# Fitting an antibody to a Capnocytophaga LytTR-type domain

This site asks a binder to cover greasy and aromatic side chains while accommodating the arginines and glutamates among them. The target is an HTH LytTR-type domain-containing protein from Capnocytophaga, and the binder is an antibody Fv.

Target sequence: MYVEAILNPNYVLMTQEGTYLVEYLIGEVVFTTSISRAMIFTDLHVAHRFKTLLYERFRIKVSVNTYIY

Starting binder: VH: QVQLQQPGAELVKPGASVKLSCKASGYDITYSIMNWVKQRPGQGLEWIGNIIIFSELTHYNEKFKNKATLTVDTSSSTAYMQLSSLTSDDSAVYYCANEEDPTVYWGQGTLVTVSA VL: DIVMTQAAPSVPVTPGESVSISCRSSKSLLVEGDIYGLYWFLQRPGQSPQLLIYRASDRASGVPDRFSGSGSGTAFTLRISRVEAEDVGVYYCLQALNMRGTFGAGTKLELK

A model of the two together, with the target as the first chain:
Amino acid sequence: MYVEAILNPNYVLMTQEGTYLVEYLIGEVVFTTSISRAMIFTDLHVAHRFKTLLYERFRIKVSVNTYIY
Amino acid sequence: QVQLQQPGAELVKPGASVKLSCKASGYDITYSIMNWVKQRPGQGLEWIGNIIIFSELTHYNEKFKNKATLTVDTSSSTAYMQLSSLTSDDSAVYYCANEEDPTVYWGQGTLVTVSA
Amino acid sequence: DIVMTQAAPSVPVTPGESVSISCRSSKSLLVEGDIYGLYWFLQRPGQSPQLLIYRASDRASGVPDRFSGSGSGTAFTLRISRVEAEDVGVYYCLQALNMRGTFGAGTKLELK
Repeated sequence: MYVEAILNPNYVLMTQEGTYLVEYLIGEVVFTTSISRAMIFTDLHVAHRFKTLLYERFRIKVSVNTYIY
Repeated sequence: QVQLQQPGAELVKPGASVKLSCKASGYDITYSIMNWVKQRPGQGLEWIGNIIIFSELTHYNEKFKNKATLTVDTSSSTAYMQLSSLTSDDSAVYYCANEEDPTVYWGQGTLVTVSA
Repeated sequence: DIVMTQAAPSVPVTPGESVSISCRSSKSLLVEGDIYGLYWFLQRPGQSPQLLIYRASDRASGVPDRFSGSGSGTAFTLRISRVEAEDVGVYYCLQALNMRGTFGAGTKLELK
């Protein structure tokens, strides 16, 4: 674990079913069980805005989780 | 009527910057993805980057990450691309293309001419 | 970086014939399940591009059914049945993995 990762963590968006947001394609969101393939957010505010997008457009609830790999 | 409005042309000097606009009308772009595409005369299409409007999450082609900066003003439904440190290689038509299910809307392009 | 290859720079065709345009990628374009991040666009002379096919095989709104996409993995094909004069232009494939795009060099469809 690098000092940079602790100070500037990454974030992923996770469903209650334990799947992770992977891609946002023309009108479609894609989820995976593999956290290593998850879309990575480096800015917490951007991650929360995307969480809002998922609910407002798709009615999909996710949590913003810290991810250190 | 769905439209992406781009200025027809921009004449700029080498070393300067230019900020290209793409104004959406006729639909709500809130949850859409705005892409930017370069085409030099007689050449193919090059993808520059995109911005997811609501989240402002951006992605860039590595070739353009130090050339282009993508932003959006949601209150005016306008996306912007700033091109910096212009050279003759930047002379091209620049399209905006908005991904909105189930299609992609395209602007008519802005011709950028970099000339001394 | 994903390299997209359209091996044929041009394809001559007689109206009424069917043609196929090929696109290959340097790595699999599978996103998840059976979803591929592969798109086809047509740019007619003097016009902006238009979307024909998304997710390798889905036709965009307003695109005639004589256009069809197929393929998987690293090899994709756009088929145009009963080519019409208005189909003249340059056809581009685009990969869209990891929210990043790469266009192929294009294949020009020309009437003979």

Every structure and binding effect here, however plausible, is computed rather than measured. Binder residues are marked VH or VL and numbered sequentially along each chain; unmarked residues are the target's. Each mutant is built on the incumbent, the best design so far.

## The heavy-chain loops and VL Y39

Is VH D101S/VL Y39V an improvement on the incumbent?

Prediction: No, roughly equal. VH S101 in CDR-H3 trades packing on the target's I26–G27 loop for hydrogen bonds with G27 and R57. VL V39 in CDR-L1 packs on I26, as the tyrosine does. Gains and losses elsewhere may cancel, and neither mutation is kept.

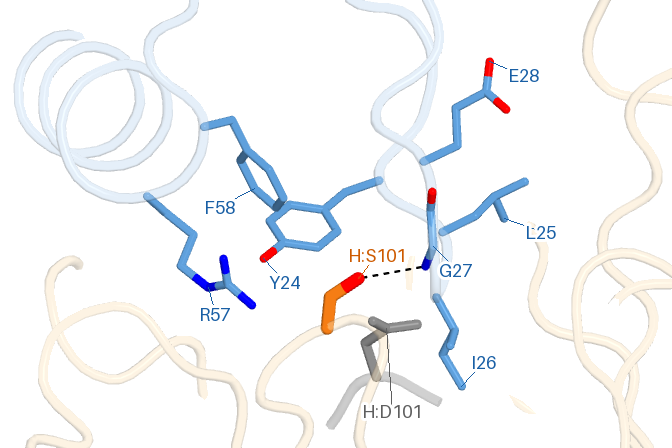
VH D101S near target I26, G27 and R57, with the old side chain gray, the new orange and target residues blue. These views use one predicted model apiece and draw its polar contacts as dashes; the text follows the consensus of the predictions, so the two can differ.

How does VH F54L/VL Y39G rate as a change to binding?

Prediction: Very harmful, most likely. The mutant has no reliable pose. VH F54 in CDR-H2 normally rests on the target's helical R49, T52 and L53, and VL Y39 on I26. Removing both rings plausibly costs too much packing.

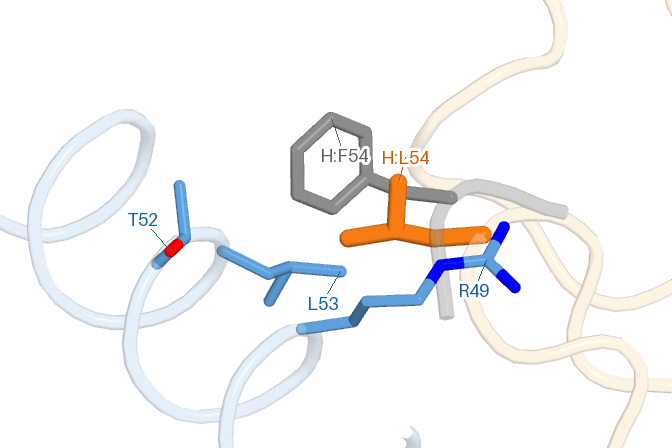
VH F54L beside target R49, T52 and L53.

Is VH Y31F/E100G worse at binding than the incumbent?

Prediction: No, it is far better, and both mutations are carried forward. VH F31 in CDR-H1 retains only the packing on E56, while VH G100 gives up a salt bridge to R57. Elsewhere, VH I52 gains L53 and VL V31 gains L25. The contacts do not readily explain so large a gain, though glycine may let CDR-H3 settle more comfortably.

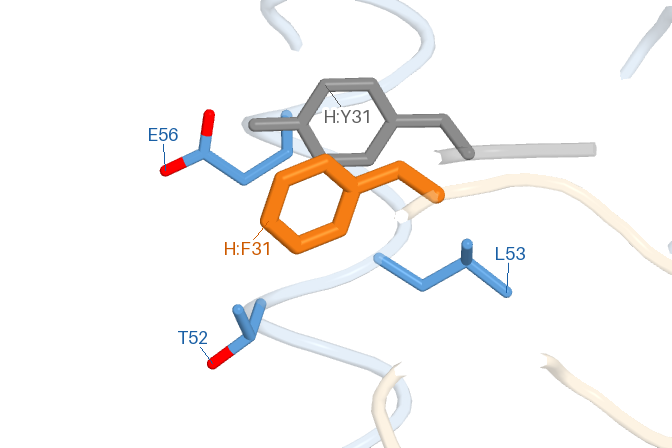
VH Y31F near target T52, L53 and E56, with the old binder laid onto the new pose.

Would VL Y39F make the binder better?

Prediction: Probably not; it looks far worse. The ring still packs on I26, but the hydrogen bond to that residue's backbone disappears. The starting design lacks this bond, which may explain why valine is tolerated there.

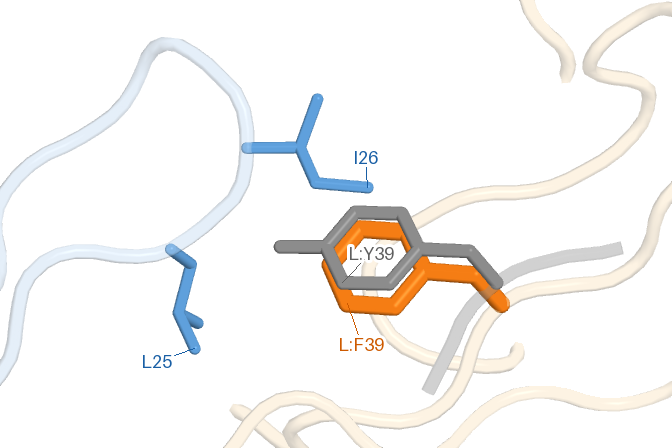
VL Y39F beside target L25 and I26.

## CDR-H2, CDR-H3 and their light-chain partners

Does VH E99Q/VL N98A improve on the incumbent?

Prediction: No, a large step backward, with no dependable pose. In the incumbent, VH E99 lies against R57, and VL N98 in CDR-L3 makes a backbone hydrogen bond with E23. Losing the negative charge beside the arginine could hurt, but either mutation may be responsible.

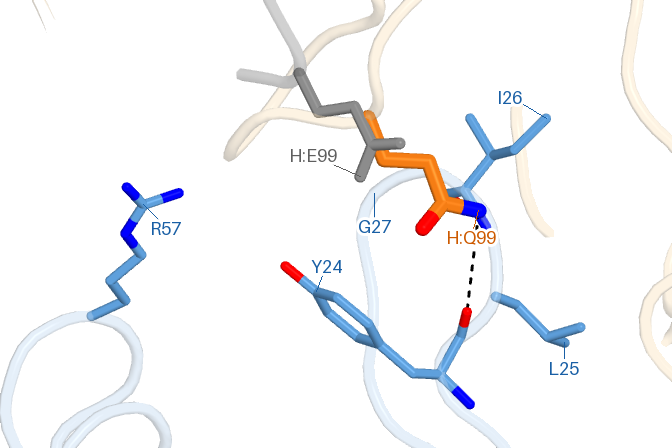
VH E99Q near target Y24, G27 and R57.

How does VH L57M/VL Y54D rate?

Prediction: Very harmful, most likely. VH M57 still covers V46 and F50, exchanging R49 for F41. The framework residue VL Y54 only grazes E28, and its replacement makes no stable contact. Placing an aspartate near that glutamate may be unfavorable.

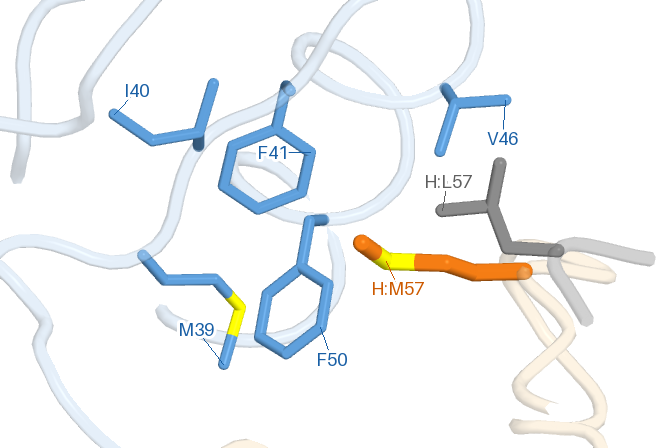
VH L57M near target F41, V46 and F50, with the old binder laid onto the new pose.

Does VH P102R/T103R bind worse than the incumbent?

Prediction: Yes, far worse. VH R102 forms a new salt bridge with E28, and VH R103 skims I26 much as threonine does. However, VL Y39 loses its hydrogen bond to I26, so two bulky cations may disturb the fit around this loop.

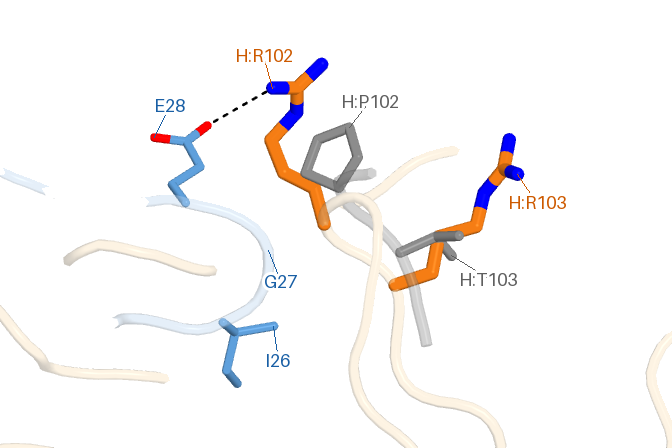
VH P102R/T103R near target I26, G27 and E28.

Would VH L57V/D101Y help?

Prediction: Probably not; it looks far worse, and no convincing pose emerges. Valine may be too short to cover V46, R49 and F50 as VH L57 does. Tyrosine adds bulk where VH D101 just brushes G27, R57 and F58. Their effects cannot be separated.

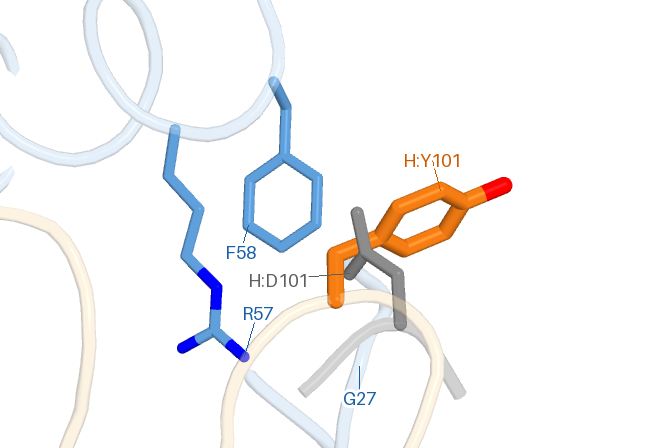
VH D101Y near target G27, R57 and F58, with the mutant laid onto the incumbent's pose.

Is VH F54T an improvement?

Prediction: No, a large step backward. This mutation alone leaves the pose uncertain. A small, polar threonine presumably cannot replace a ring spanning R49, T52 and L53, which also fits the earlier result with leucine.

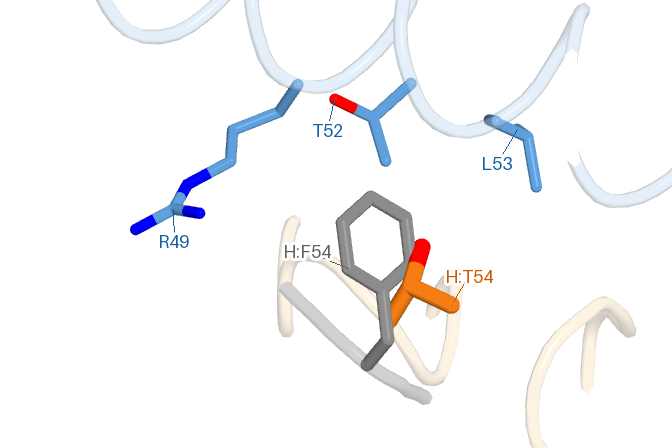
VH F54T beside target R49, T52 and L53, with the mutant laid onto the incumbent's pose.

## The light-chain loops and the rim of the site

How does VH F31W/VL E32D rate for binding?

Prediction: Very harmful, most likely. VH W31 adds T52 and R57 to its packing on E56. VL D32 keeps the hydrogen bond to T32 and salt bridge to R37, but stops packing on V30 and T32. The shorter acid may fit poorly, or the larger ring may crowd the helix.

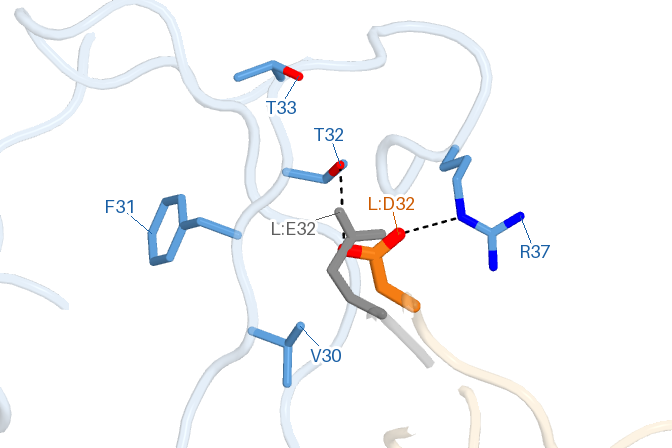
VL E32D near target V30, T32 and R37.

Is VH P102R alone worse than the incumbent?

Prediction: No, it is about equivalent, and is not kept. Neither proline nor arginine holds a lasting target contact. The earlier double mutant's decline therefore probably comes from VH T103R or from the combination.

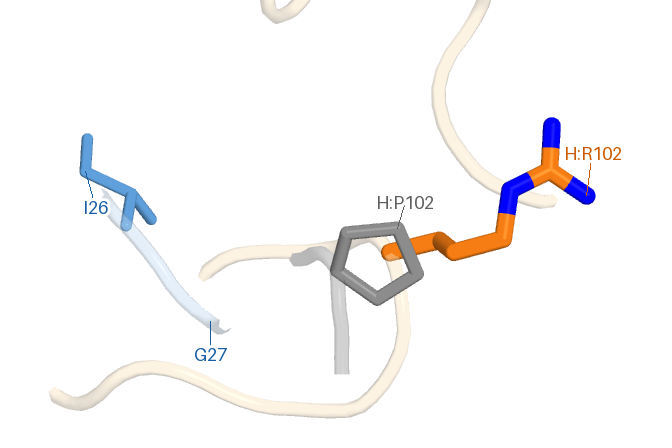
VH P102R near target I26 and G27.

Would VL E32K/G37V make the binder better?

Prediction: Probably not; it looks far worse and lacks a credible pose. Lysine puts a positive charge where VL E32 pairs with R37, inviting repulsion. Valine could also crowd the spot where VL G37 grazes L25.

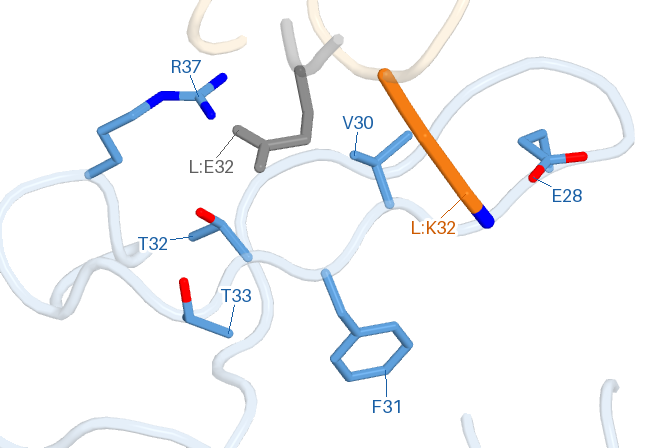
VL E32K near target V30, T32 and R37.

Does VH E99Y/VL V31I improve on the incumbent?

Prediction: No, a large step backward. VH Y99 packs on I26 instead of R57, while VL I31 loses L25 and gains a backbone hydrogen bond with R37. Both mutants lacking VH E99 fare badly, suggesting that the acid matters, though neither isolates it.

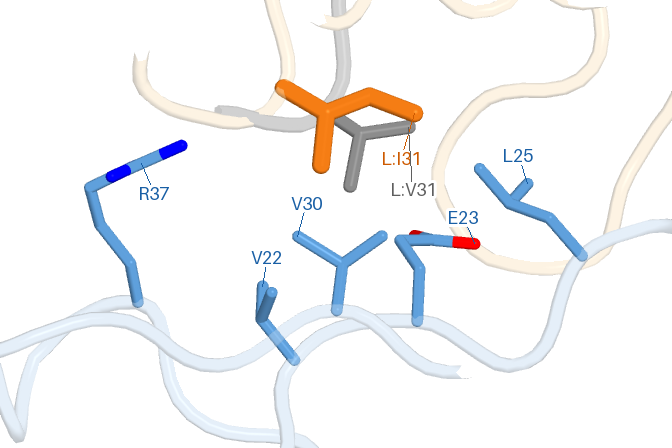
VL V31I near target E23, L25, V30 and R37.

How does VL A96P rate?

Prediction: Very harmful, most likely. This CDR-L3 residue shifts from I26 to L25, and distant CDR-H2 contacts with R49 and L53 vanish. Proline's rigid ring may reshape the loop and tilt the binder.

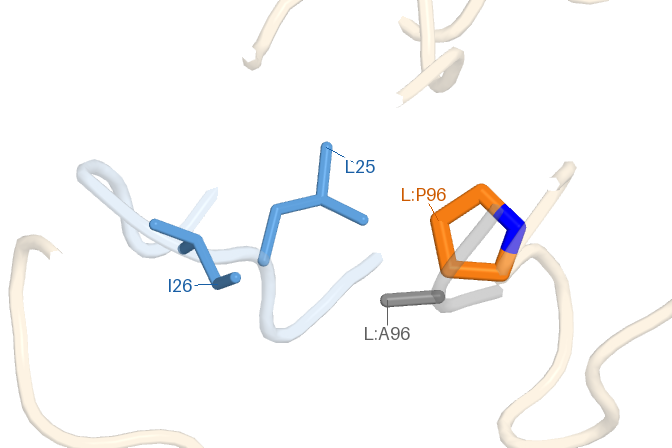
VL A96P beside target L25 and I26.

## The target's helix and the I26 loop

Is VH S55V worse at binding than the incumbent?

Prediction: No, it is better, and is carried forward. Serine packs only on R49, whereas valine also reaches V46 and F50. Neighboring CDR-H2 residues give up some packing, but a nonpolar side chain apparently suits this hydrophobic patch.

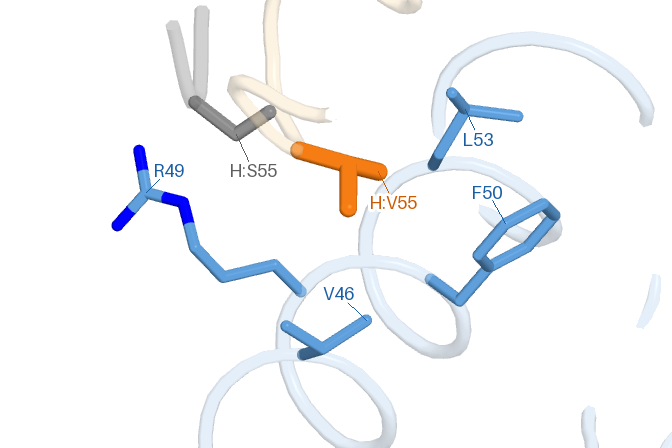
VH S55V near target V46, R49, F50 and L53.

Would VH F31Y/I33V help?

Prediction: Probably not; it looks unchanged, so the incumbent stays. Either ring at VH 31 packs on L53, E56 and R57, and either side chain at VH 33 meets Y24. Tolerance of the restored tyrosine hints that VH E100G drives the earlier gain, without proving it.

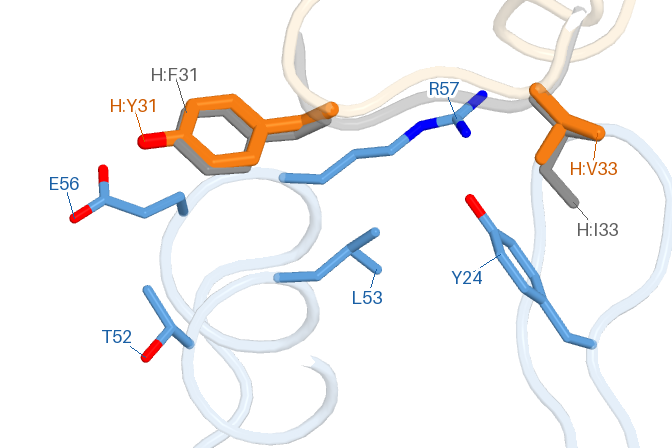
VH F31Y/I33V near target Y24, L53, E56 and R57.

Is VL G37L/R55Y an improvement?

Prediction: No, a large step backward. VL L37 adds packing on E23 and L25. VL Y55 in CDR-L2 reaches L25 and the I26 backbone, but forfeits the salt bridge to E28. That loss, or crowding at VL 37, may outweigh the new contacts.

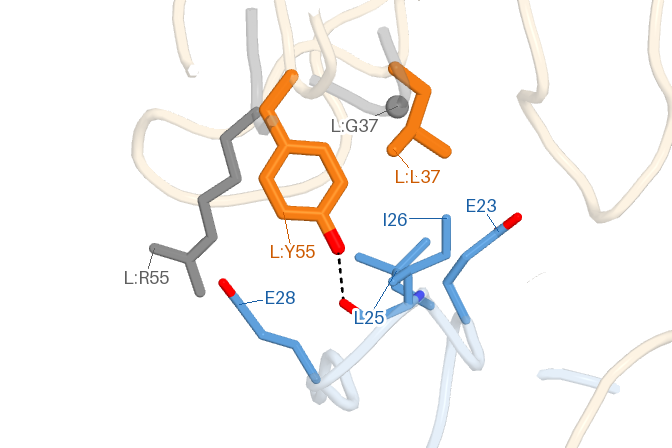
VL G37L/R55Y near target E23, L25, I26 and E28.

How does VH G100Y rate?

Prediction: Harmful, most likely. The ring scarcely meets R57, and neighboring VH E99 loses its contacts with Y24 and G27. Glycine may give the loop room or flexibility that glutamate and tyrosine do not.

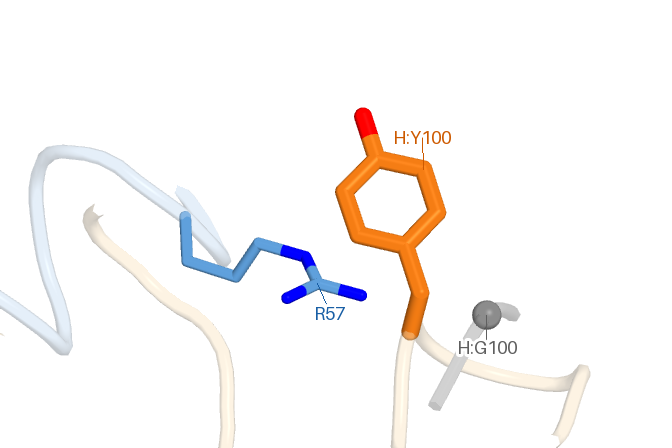
VH G100Y beside target R57.

## The whole interface

The best design carries VH Y31F/S55V/E100G. It is predicted to bind far better than the starting antibody, with a confidently modelled interface.

Final binder: VH: QVQLQQPGAELVKPGASVKLSCKASGYDITFSIMNWVKQRPGQGLEWIGNIIIFVELTHYNEKFKNKATLTVDTSSSTAYMQLSSLTSDDSAVYYCANEGDPTVYWGQGTLVTVSA VL: DIVMTQAAPSVPVTPGESVSISCRSSKSLLVEGDIYGLYWFLQRPGQSPQLLIYRASDRASGVPDRFSGSGSGTAFTLRISRVEAEDVGVYYCLQALNMRGTFGAGTKLELK

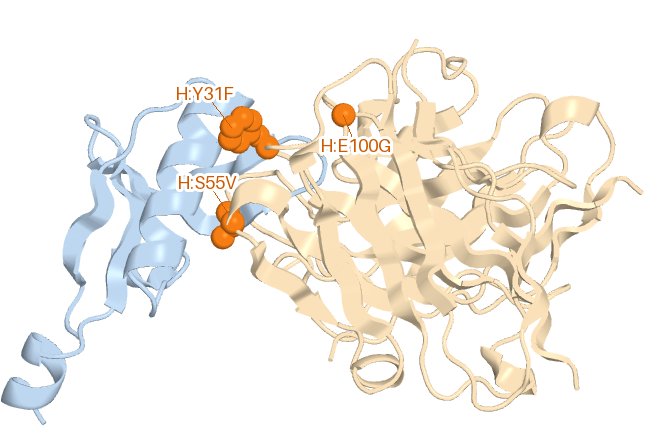
The final complex, with the target pale blue, the binder pale orange and side chains that differ from the start as orange spheres.

Along the target's helix, the predictions favor phenylalanine at VH 54, valine at VH 55 against V46 and F50, and phenylalanine or tyrosine at VH 31. Near R57, they favor a flexible VH G100 between the acids VH E99 and D101, both of which form salt bridges with that arginine in the final model.

On the light-chain side, they favor the hydroxyl of VL Y39 for the I26 backbone and, less certainly, VL E32 opposite R37 and VL R55 opposite E28. They argue against shrinking VH F54, putting proline at VL 96, adding bulk at VH 100 and, on evidence from paired mutations only, enlarging VL G37 or disrupting those charge pairs.